Engineer: The target is a DUF6036 domain-containing protein from Bacteria division WOR-3, possibly just one domain of it.

Target sequence: MKIQDIIKALNEEGVTYAVIGGVAVVLYGYVRFTKDIDLIIDFSETNVRRLISALSRLQFQPGVPVNPMDIADAAKRQEWIQEKNAQVVTFYNPHSQLLQIDILLTKSLSEVKTIKQQIDDLEICVVDYDDLIAMKKAVGRPTDLIDVEKLEQIKDA

Starting binder: RSALDRRLEGMSDQEKLELLAREALRADRAGDSRRFQEILRIGERNGIQRFAVKVARARYRAQ

Co-folded model of the target and the binder:
């Protein structure tokens, strides 16, 4: 329910985004448990403003004490990546702690291809299959490589 | 409480998701919307979000 509410709010606010990570893996057919929504976004000020508006409407706030508009600032993103070893900015809702929203810092939406998928009455923008595989391989954690293996088995069947 | 709640006890989150998605697909195919919503509610109280069950069910349907 809450994942649907988040995607619906992103769509209603006109946020330019794509789903990545575990939810994208499930969308491409590897059914596995995942708790969080991982997003890749367009970093323009206009889009970040729309993102913050959508998340605030759902009472999500940053997990660390940052100004969320700094997500739009390339120098600030690089500072976080290089000096704090940050890969994402996490948002959470204090009234609903089962779900976190992670905004990827290390890659912009303009660097990937996206597609739209339909689940019941909900339209979801998701990273293209080949880019999802490439992102998982680049990260290369054991769970990422399992995801790649399972997705490739499904595609080859 | 329910029979499905008892079946879920002791399962990993992955096992719970797979069972709930298969039960939801069965309810869908039977046209049993009341049972479908009950399965989603059971999933929620066992730590599995409605959306996850819906997506997984949709993928099982496609196969």
């Amino acid at each position: 329910m809450k994942i649907q509410d988040i995607i619906k709010a992103l769509n209603e606010e006109g946020v330019t985004y794509a789903v990545i990570g575990g939810v994208a893996v499930v969308l491409y057919g590897y059914v596995r448990f995942t708790k969080d929504i991982d997003l890749i976004i367009d970093f323009s000020e206009t889009n970040v403003r729309r993102l913050i508006s959508a998340l605030s409407r759902l009472q999500f706030q940053p997990g660390v004490p940052v100004n969320p508009m700094d997500i739009a600032d390339a120098a600030k993103r690089q500072e976080w990546i290089q000096e704090k070893n940050a890969q994402v900015v996490t948002f959470y809702n204090p009234h609903s702690q089962l779900l976190q929203i992670d905004i990827l810092l290390t890659k912009s939406l303009s660097e990937v291809k996206t597609i739209k998928q339909q689940i019941d009455d909900l339209e979801i923008c998701v990273v293209d299959y080949d880019d999802l595989i490439a992102m998982k391989k680049a990260v290369g954690r054991p769970t990422d490589l399992i995801d790649v293996e399972k997705l490739e088995q499904i595609k080859d069947a | 409480r329910s029979a499905l709640d008892r079946r879920l006890e002791g399962m990993s989150d992955q096992e719970k998701l797979e069972l709930l998605a298969r039960e939801a697909l069965r309810a869908d195919r039977a046209g049993d919307s009341r049972r479908f919503q009950e399965i989603l509610r059971i999933g929620e109280r066992n730590g599995i979000q409605r959306f996850a069950v819906k997506v997984a069910r949709a993928r099982y349907r496609a196969q």

How does this minibinder sit on the target?

Analyst: The binder is helical, 63 residues long and rich in arginine, and it has no position on the target that can be trusted. All the structures and binding effects here are computed predictions, however plausible, and none is a measurement.

Engineer: What does F51S do in the binder's fourth helix?

Analyst: It is predicted to bind more weakly than the parent sequence, our best design so far. Neither has a reliable pose, so contacts cannot explain the drop. Serine gives up a large nonpolar ring, which may be surface the binder needs.

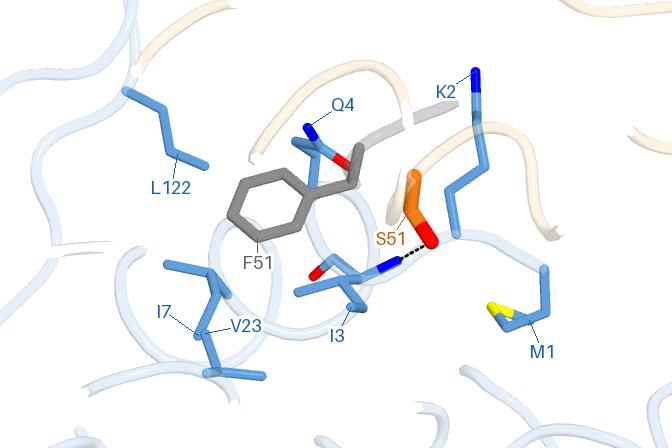
F51S near target I3, I7 and V23, with the old side chain gray, the new one orange and target residues blue. Throughout, dashed lines are the polar contacts of just the one model drawn; the text goes by what most predictions agree on, which may be fewer bonds.

Engineer: And D13N, in the second helix?

Analyst: It ranks about level, so D13 stays. Asparagine keeps aspartate's shape without its charge, and the binder's placement remains uncertain.

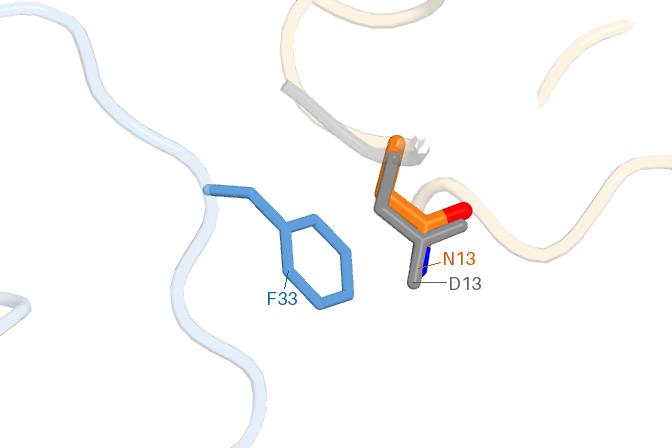
D13N, shown with target F33.

Engineer: How about R57L, in the fourth helix?

Analyst: The swap is predicted to be tolerated, with no gain, and is not kept. It trades a positive charge for a hydrophobic group, but without a settled pose that says little about the interface.

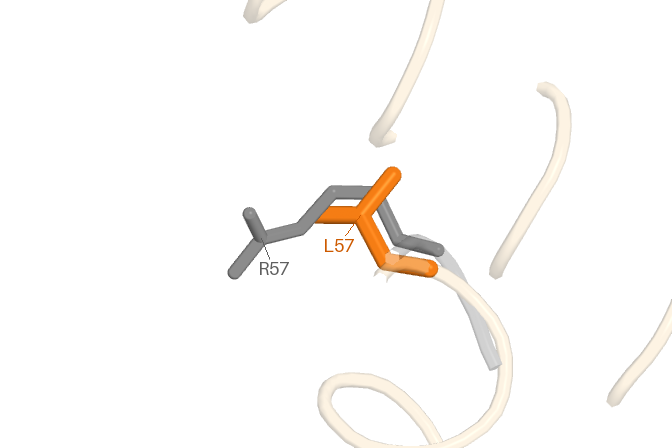
R57L, with the old binder overlaid on the new pose and no target residue close enough to draw.

Engineer: What about A56V+A58F, on the same helix?

Analyst: That mutant scores below the parent sequence. Both alanines become bulkier, and valine suits a helix less well, but there are no dependable contacts to implicate either swap.

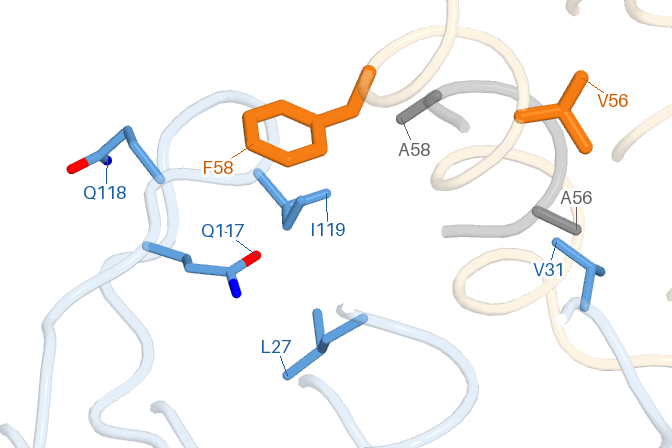
A56V+A58F, with target L27, V31 and I119.

Engineer: Does E44Q, in the third helix, change anything?

Analyst: No real difference is predicted. Removing this negative charge leaves the binder without a definite site, and E44 remains.

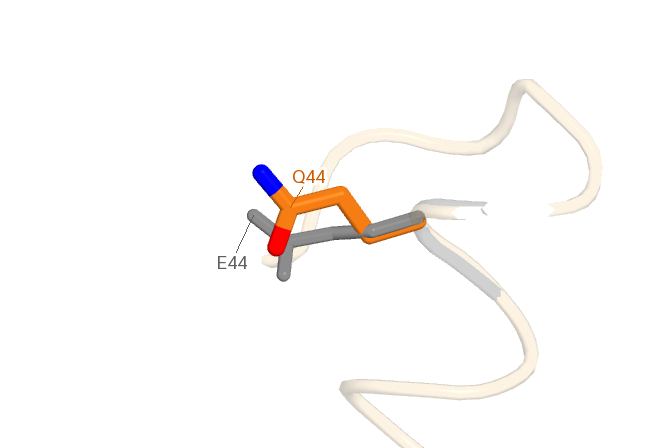
E44Q, with the old binder overlaid on the new pose and no target residue within drawing range.

Engineer: How does F51Y+R57F fare?

Analyst: It ranks lower. Position 51 gains a hydroxyl, and position 57 exchanges its charge for an aromatic ring. The pose is still unresolved, and either swap could be responsible.

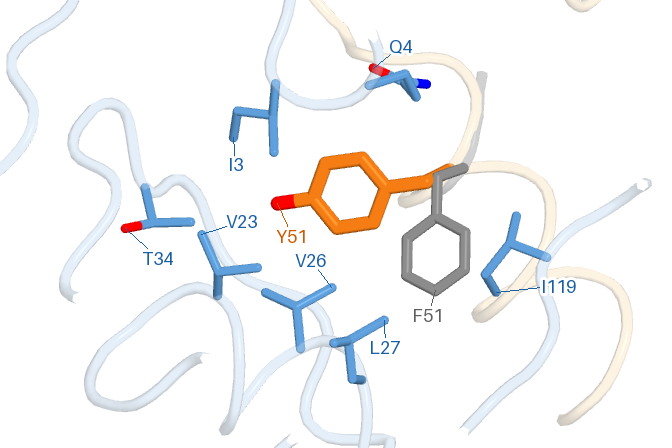
F51Y, with the old binder overlaid on the new pose, near target I3, V23, V26 and L27.

Engineer: And D13P+F51D?

Analyst: The pair is expected to hurt, and again the placement is unreliable. Proline restricts the backbone, while aspartate puts a charge where the ring was. Each mutant so far that replaces F51 loses ground, hinting that it matters, though only F51S isolates it.

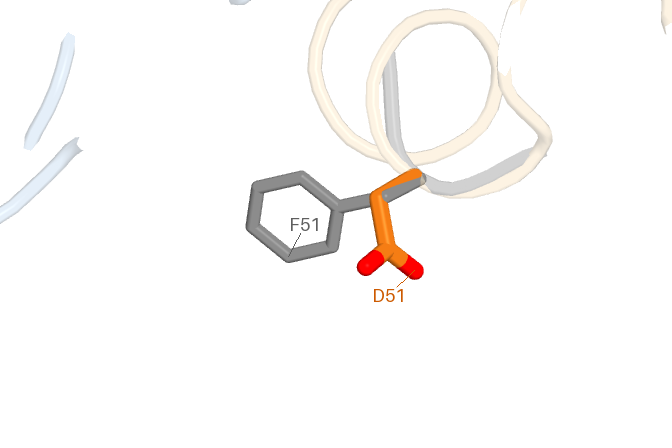
F51D, with the old binder overlaid on the new pose and no target residue near enough to show.

Engineer: What happens with D13S+Q14E?

Analyst: It scores about the same and is set aside. The swaps effectively move a negative charge one step along the second helix, without anchoring the binder.

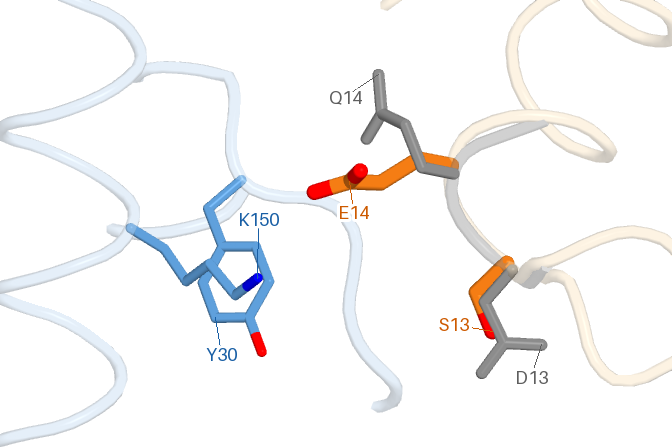
D13S+Q14E, with the old binder overlaid on the new pose, alongside target Y30 and K150.

Engineer: What about Q37E+K54L, in the third and fourth helices?

Analyst: This mutant is predicted to bind more tightly and becomes the parent sequence. A credible pose now appears. Binder L54 grazes target Q4, I119 and D120, while E37 has no consistent partner. Leucine may suit the nonpolar I119 better than lysine does, and both swaps reduce the binder's positive charge, but their effects cannot be separated.

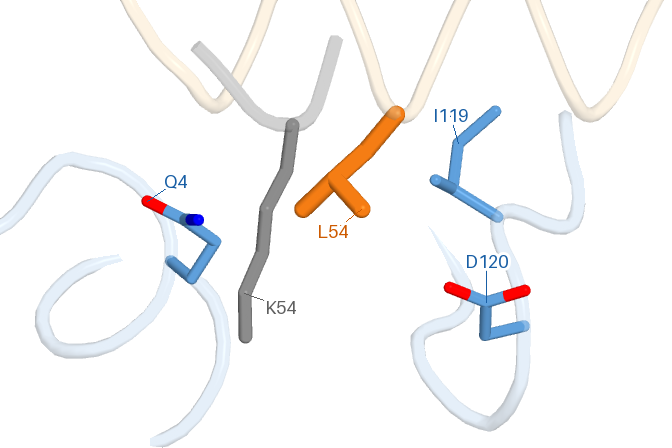
K54L beside target Q4, I119 and D120.

Engineer: And R50E+V53I, both in the fourth helix?

Analyst: It ranks far higher, and both swaps carry forward. Binder R50 lies against target K2, putting like charges together. E50 keeps that contact, forms a salt bridge with K2 and hydrogen-bonds to target Q4. Elsewhere, binder F51 now meets target I7, L54 rests against Q4, and R59 bonds to the backbone of L27.

Replacing repulsion with attraction is the likeliest explanation. Position 53 has no lasting contact before or after, though an indirect contribution from isoleucine remains possible.

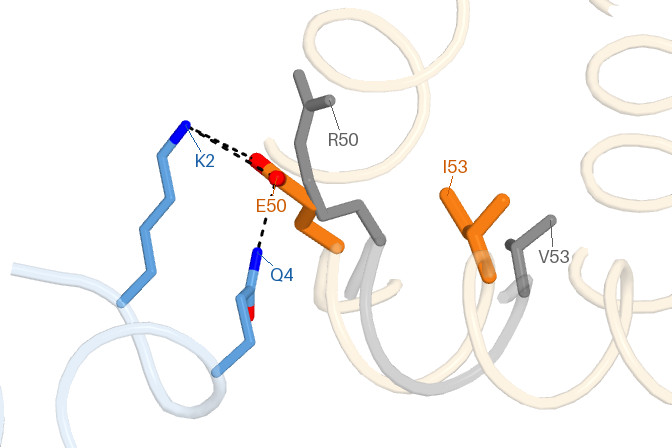
R50E+V53I, with target K2 and Q4.

Engineer: What does E50P do?

Analyst: It is predicted to be very damaging. The salt bridge to target K2 and the hydrogen bond to Q4 disappear, and proline makes no stable contact in their place. Binder F51 also loses target V26, and A58 loses I119. Proline's side chain cannot hydrogen-bond, and its rigid ring may alter how the whole helix sits.

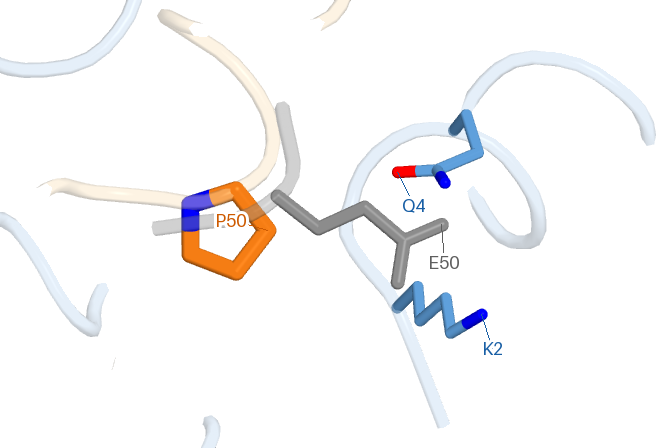
E50P, with target K2 and Q4.

Engineer: How about A52L+R59P?

Analyst: The mutant scores below the parent sequence. Binder A52 only brushes target V26 and V31, whereas leucine presses against V26 and T34. Proline, however, forfeits R59's bond to the backbone of target L27 and its contact with Y28.

The binder shifts. Its D13 and Q14 gain contacts around target R32 and F33, while Q49 leaves F33 and T34, and F51 leaves I7. Proline may distort the helix, or leucine may push it aside.

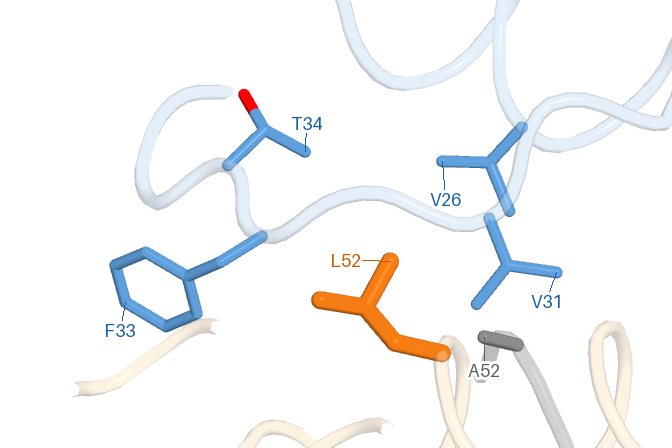
A52L among target V26, V31, F33 and T34.

Engineer: And F51S+L54A?

Analyst: It is predicted to bind far more weakly, and the pose becomes unreliable again. In the parent sequence, F51 nestles among target I3, I7, V23, V26, L27 and I124, while L54 touches Q4. Serine is too small and polar for that hydrophobic pocket. Losing the ring is probably the main cost, since F51S alone also hurts the starting design, but alanine may add to it.

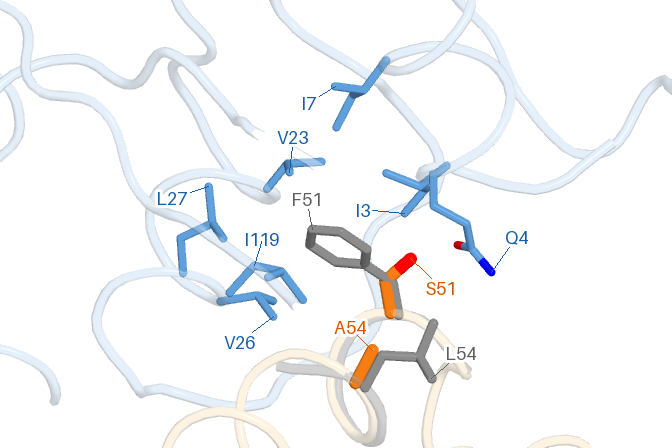
F51S+L54A overlaid on the earlier design's pose, with target I3, Q4, I7, V23, V26, L27 and I119.

Engineer: What of E50P+F51L?

Analyst: That ranks much lower. P50 touches target K2 but lacks glutamate's salt bridge and hydrogen bond. L51 keeps target I3 and I124 and adds contact with Q4, including a bond from its own backbone, yet misses I7, V23, V26 and L27. Binder Q49, L54 and A58 lose contacts too. Leucine seems to fill the pocket less fully, but E50P alone is so costly that leucine's share is unclear.

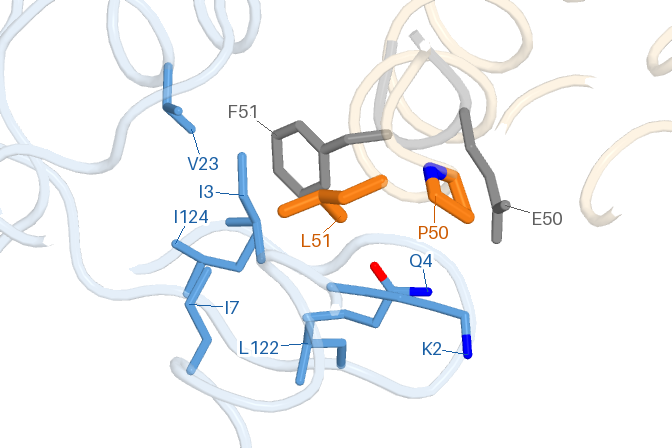
E50P+F51L, with target K2, I3, Q4, I7, V23 and I124.

Engineer: And Q49D+E50P?

Analyst: Together they are expected to hurt badly. Binder Q49, in the loop before the fourth helix, touches target F33 and bonds to the backbone of T34. D49 instead lies against I3 and bonds to its backbone. P50 again only touches K2, and L54 loses Q4. The neighbouring aspartate evidently does not make up for what proline removes.

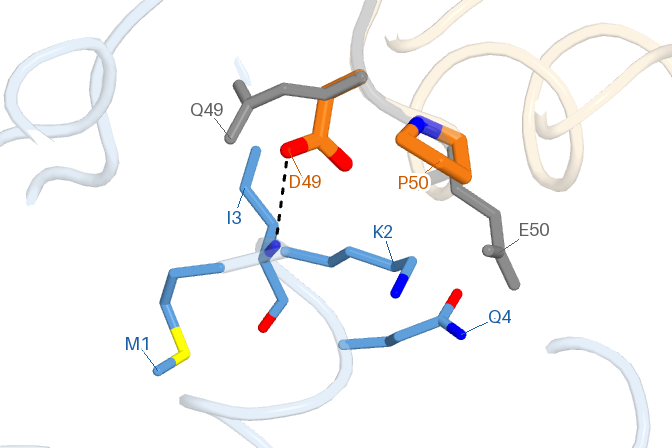
Q49D+E50P, with the old binder overlaid on the new pose, beside target M1, K2, I3 and Q4.

Engineer: What does Y60E do, toward the far end of that helix?

Analyst: It is predicted to be highly advantageous, and becomes the parent sequence. Neither tyrosine nor glutamate holds a contact with the target, so the gain has no direct explanation. Binder D13 and Q14 pick up contacts along target V31, R32 and F33, while Q49 releases F33 and T34, and L54 releases Q4.

Glutamate might stabilize this arginine-rich helix or improve its charge balance. The new second-helix contacts may help, but similar ones appear in the lower-ranked A52L+R59P, so they are no guarantee.

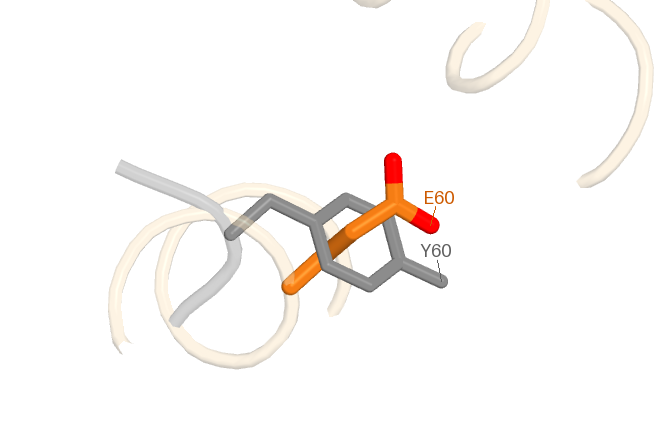
Y60E, with no target residue close enough to draw.

Engineer: How does E50Q+R59K compare?

Analyst: It ranks about even, and the parent sequence stays. Q50 gives up the salt bridge but still touches target K2 and hydrogen-bonds to Q4. K59 preserves arginine's bond to the L27 backbone, trades contact with G29 for L27, and adds a hydrogen bond to Q117. This suggests that a neutral polar residue can serve at position 50, unless lysine is offsetting a loss.

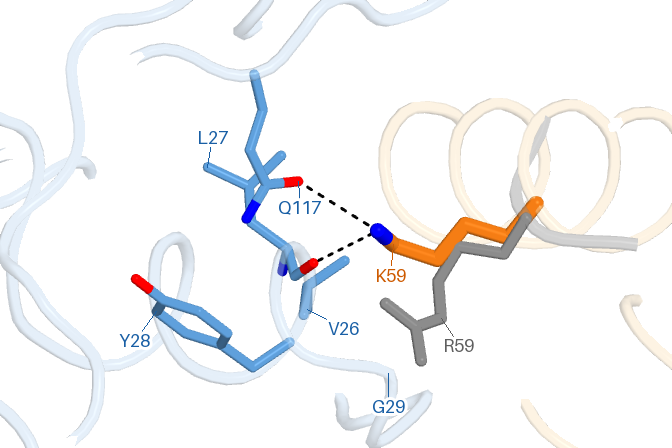
R59K, with target L27, G29 and Q117.

Engineer: And E44R+L54I?

Analyst: The pair is predicted to be tolerated without benefit, so it is not kept. Binder E44 only skims target K2, and R44 brings a like charge near it, apparently too peripherally to matter much. I54, like leucine, makes glancing contact with target Q4 and I119, and also brushes D120.

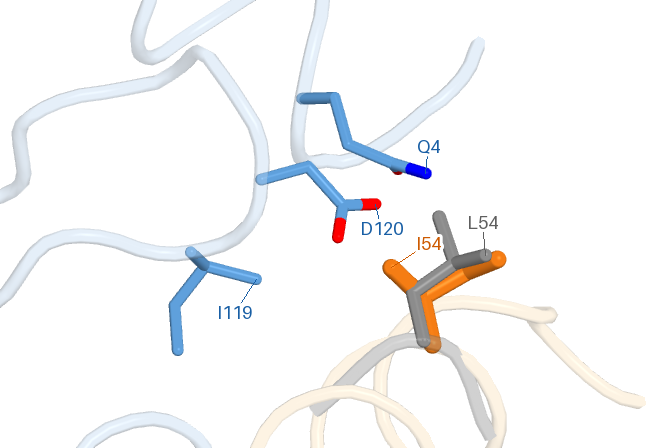
L54I beside target Q4, I119 and D120.

Engineer: Which design comes out best overall?

Analyst: The one carrying Q37E+R50E+V53I+K54L+Y60E. It is predicted to bind far more tightly than the start, with a confidently modelled interface.

Final binder: RSALDRRLEGMSDQEKLELLAREALRADRAGDSRRFEEILRIGERNGIQEFAILVARARERAQ

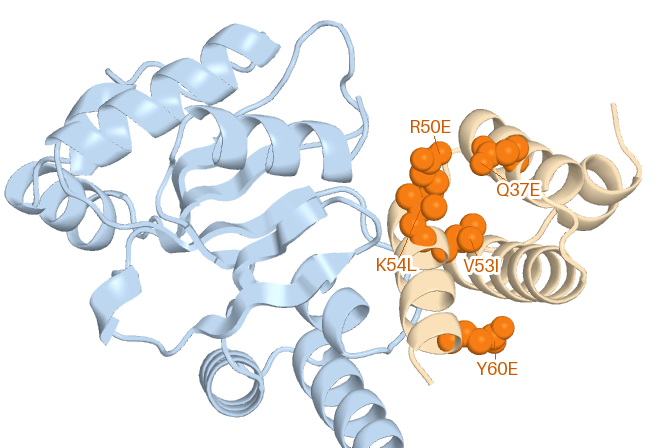
The final complex, with the target pale blue, the binder pale orange and side chains that differ from the start as orange spheres.

Engineer: So what does this target want from a binder?

Analyst: The predictions favor a helix that sets a large hydrophobic side chain, here F51, into the pocket of target I3, I7, V23, V26, L27 and I124. Binder A52, V55 and A58 extend the nonpolar contact across V26, L27 and I119. Position 50 suits glutamate, or possibly glutamine, which can lie against target K2 and hydrogen-bond to Q4.

Around that core, binder R57 pairs with target D120, though its value in this pose is untested. Arginine or lysine at 59 reaches the backbone of L27, and Q49 bonds to that of M1. Binder D13, Q14, L17 and I48 cover the target loop from V31 to F33. At the edge, position 54 accepts leucine or isoleucine, and glutamate is strongly favored over tyrosine at 60 despite having no steady partner.

The predictions argue against proline at 50 and a small polar residue at 51. On the evidence of paired swaps, they also discourage a positive charge at 50, facing target K2, and combining extra bulk at 52 with proline at 59.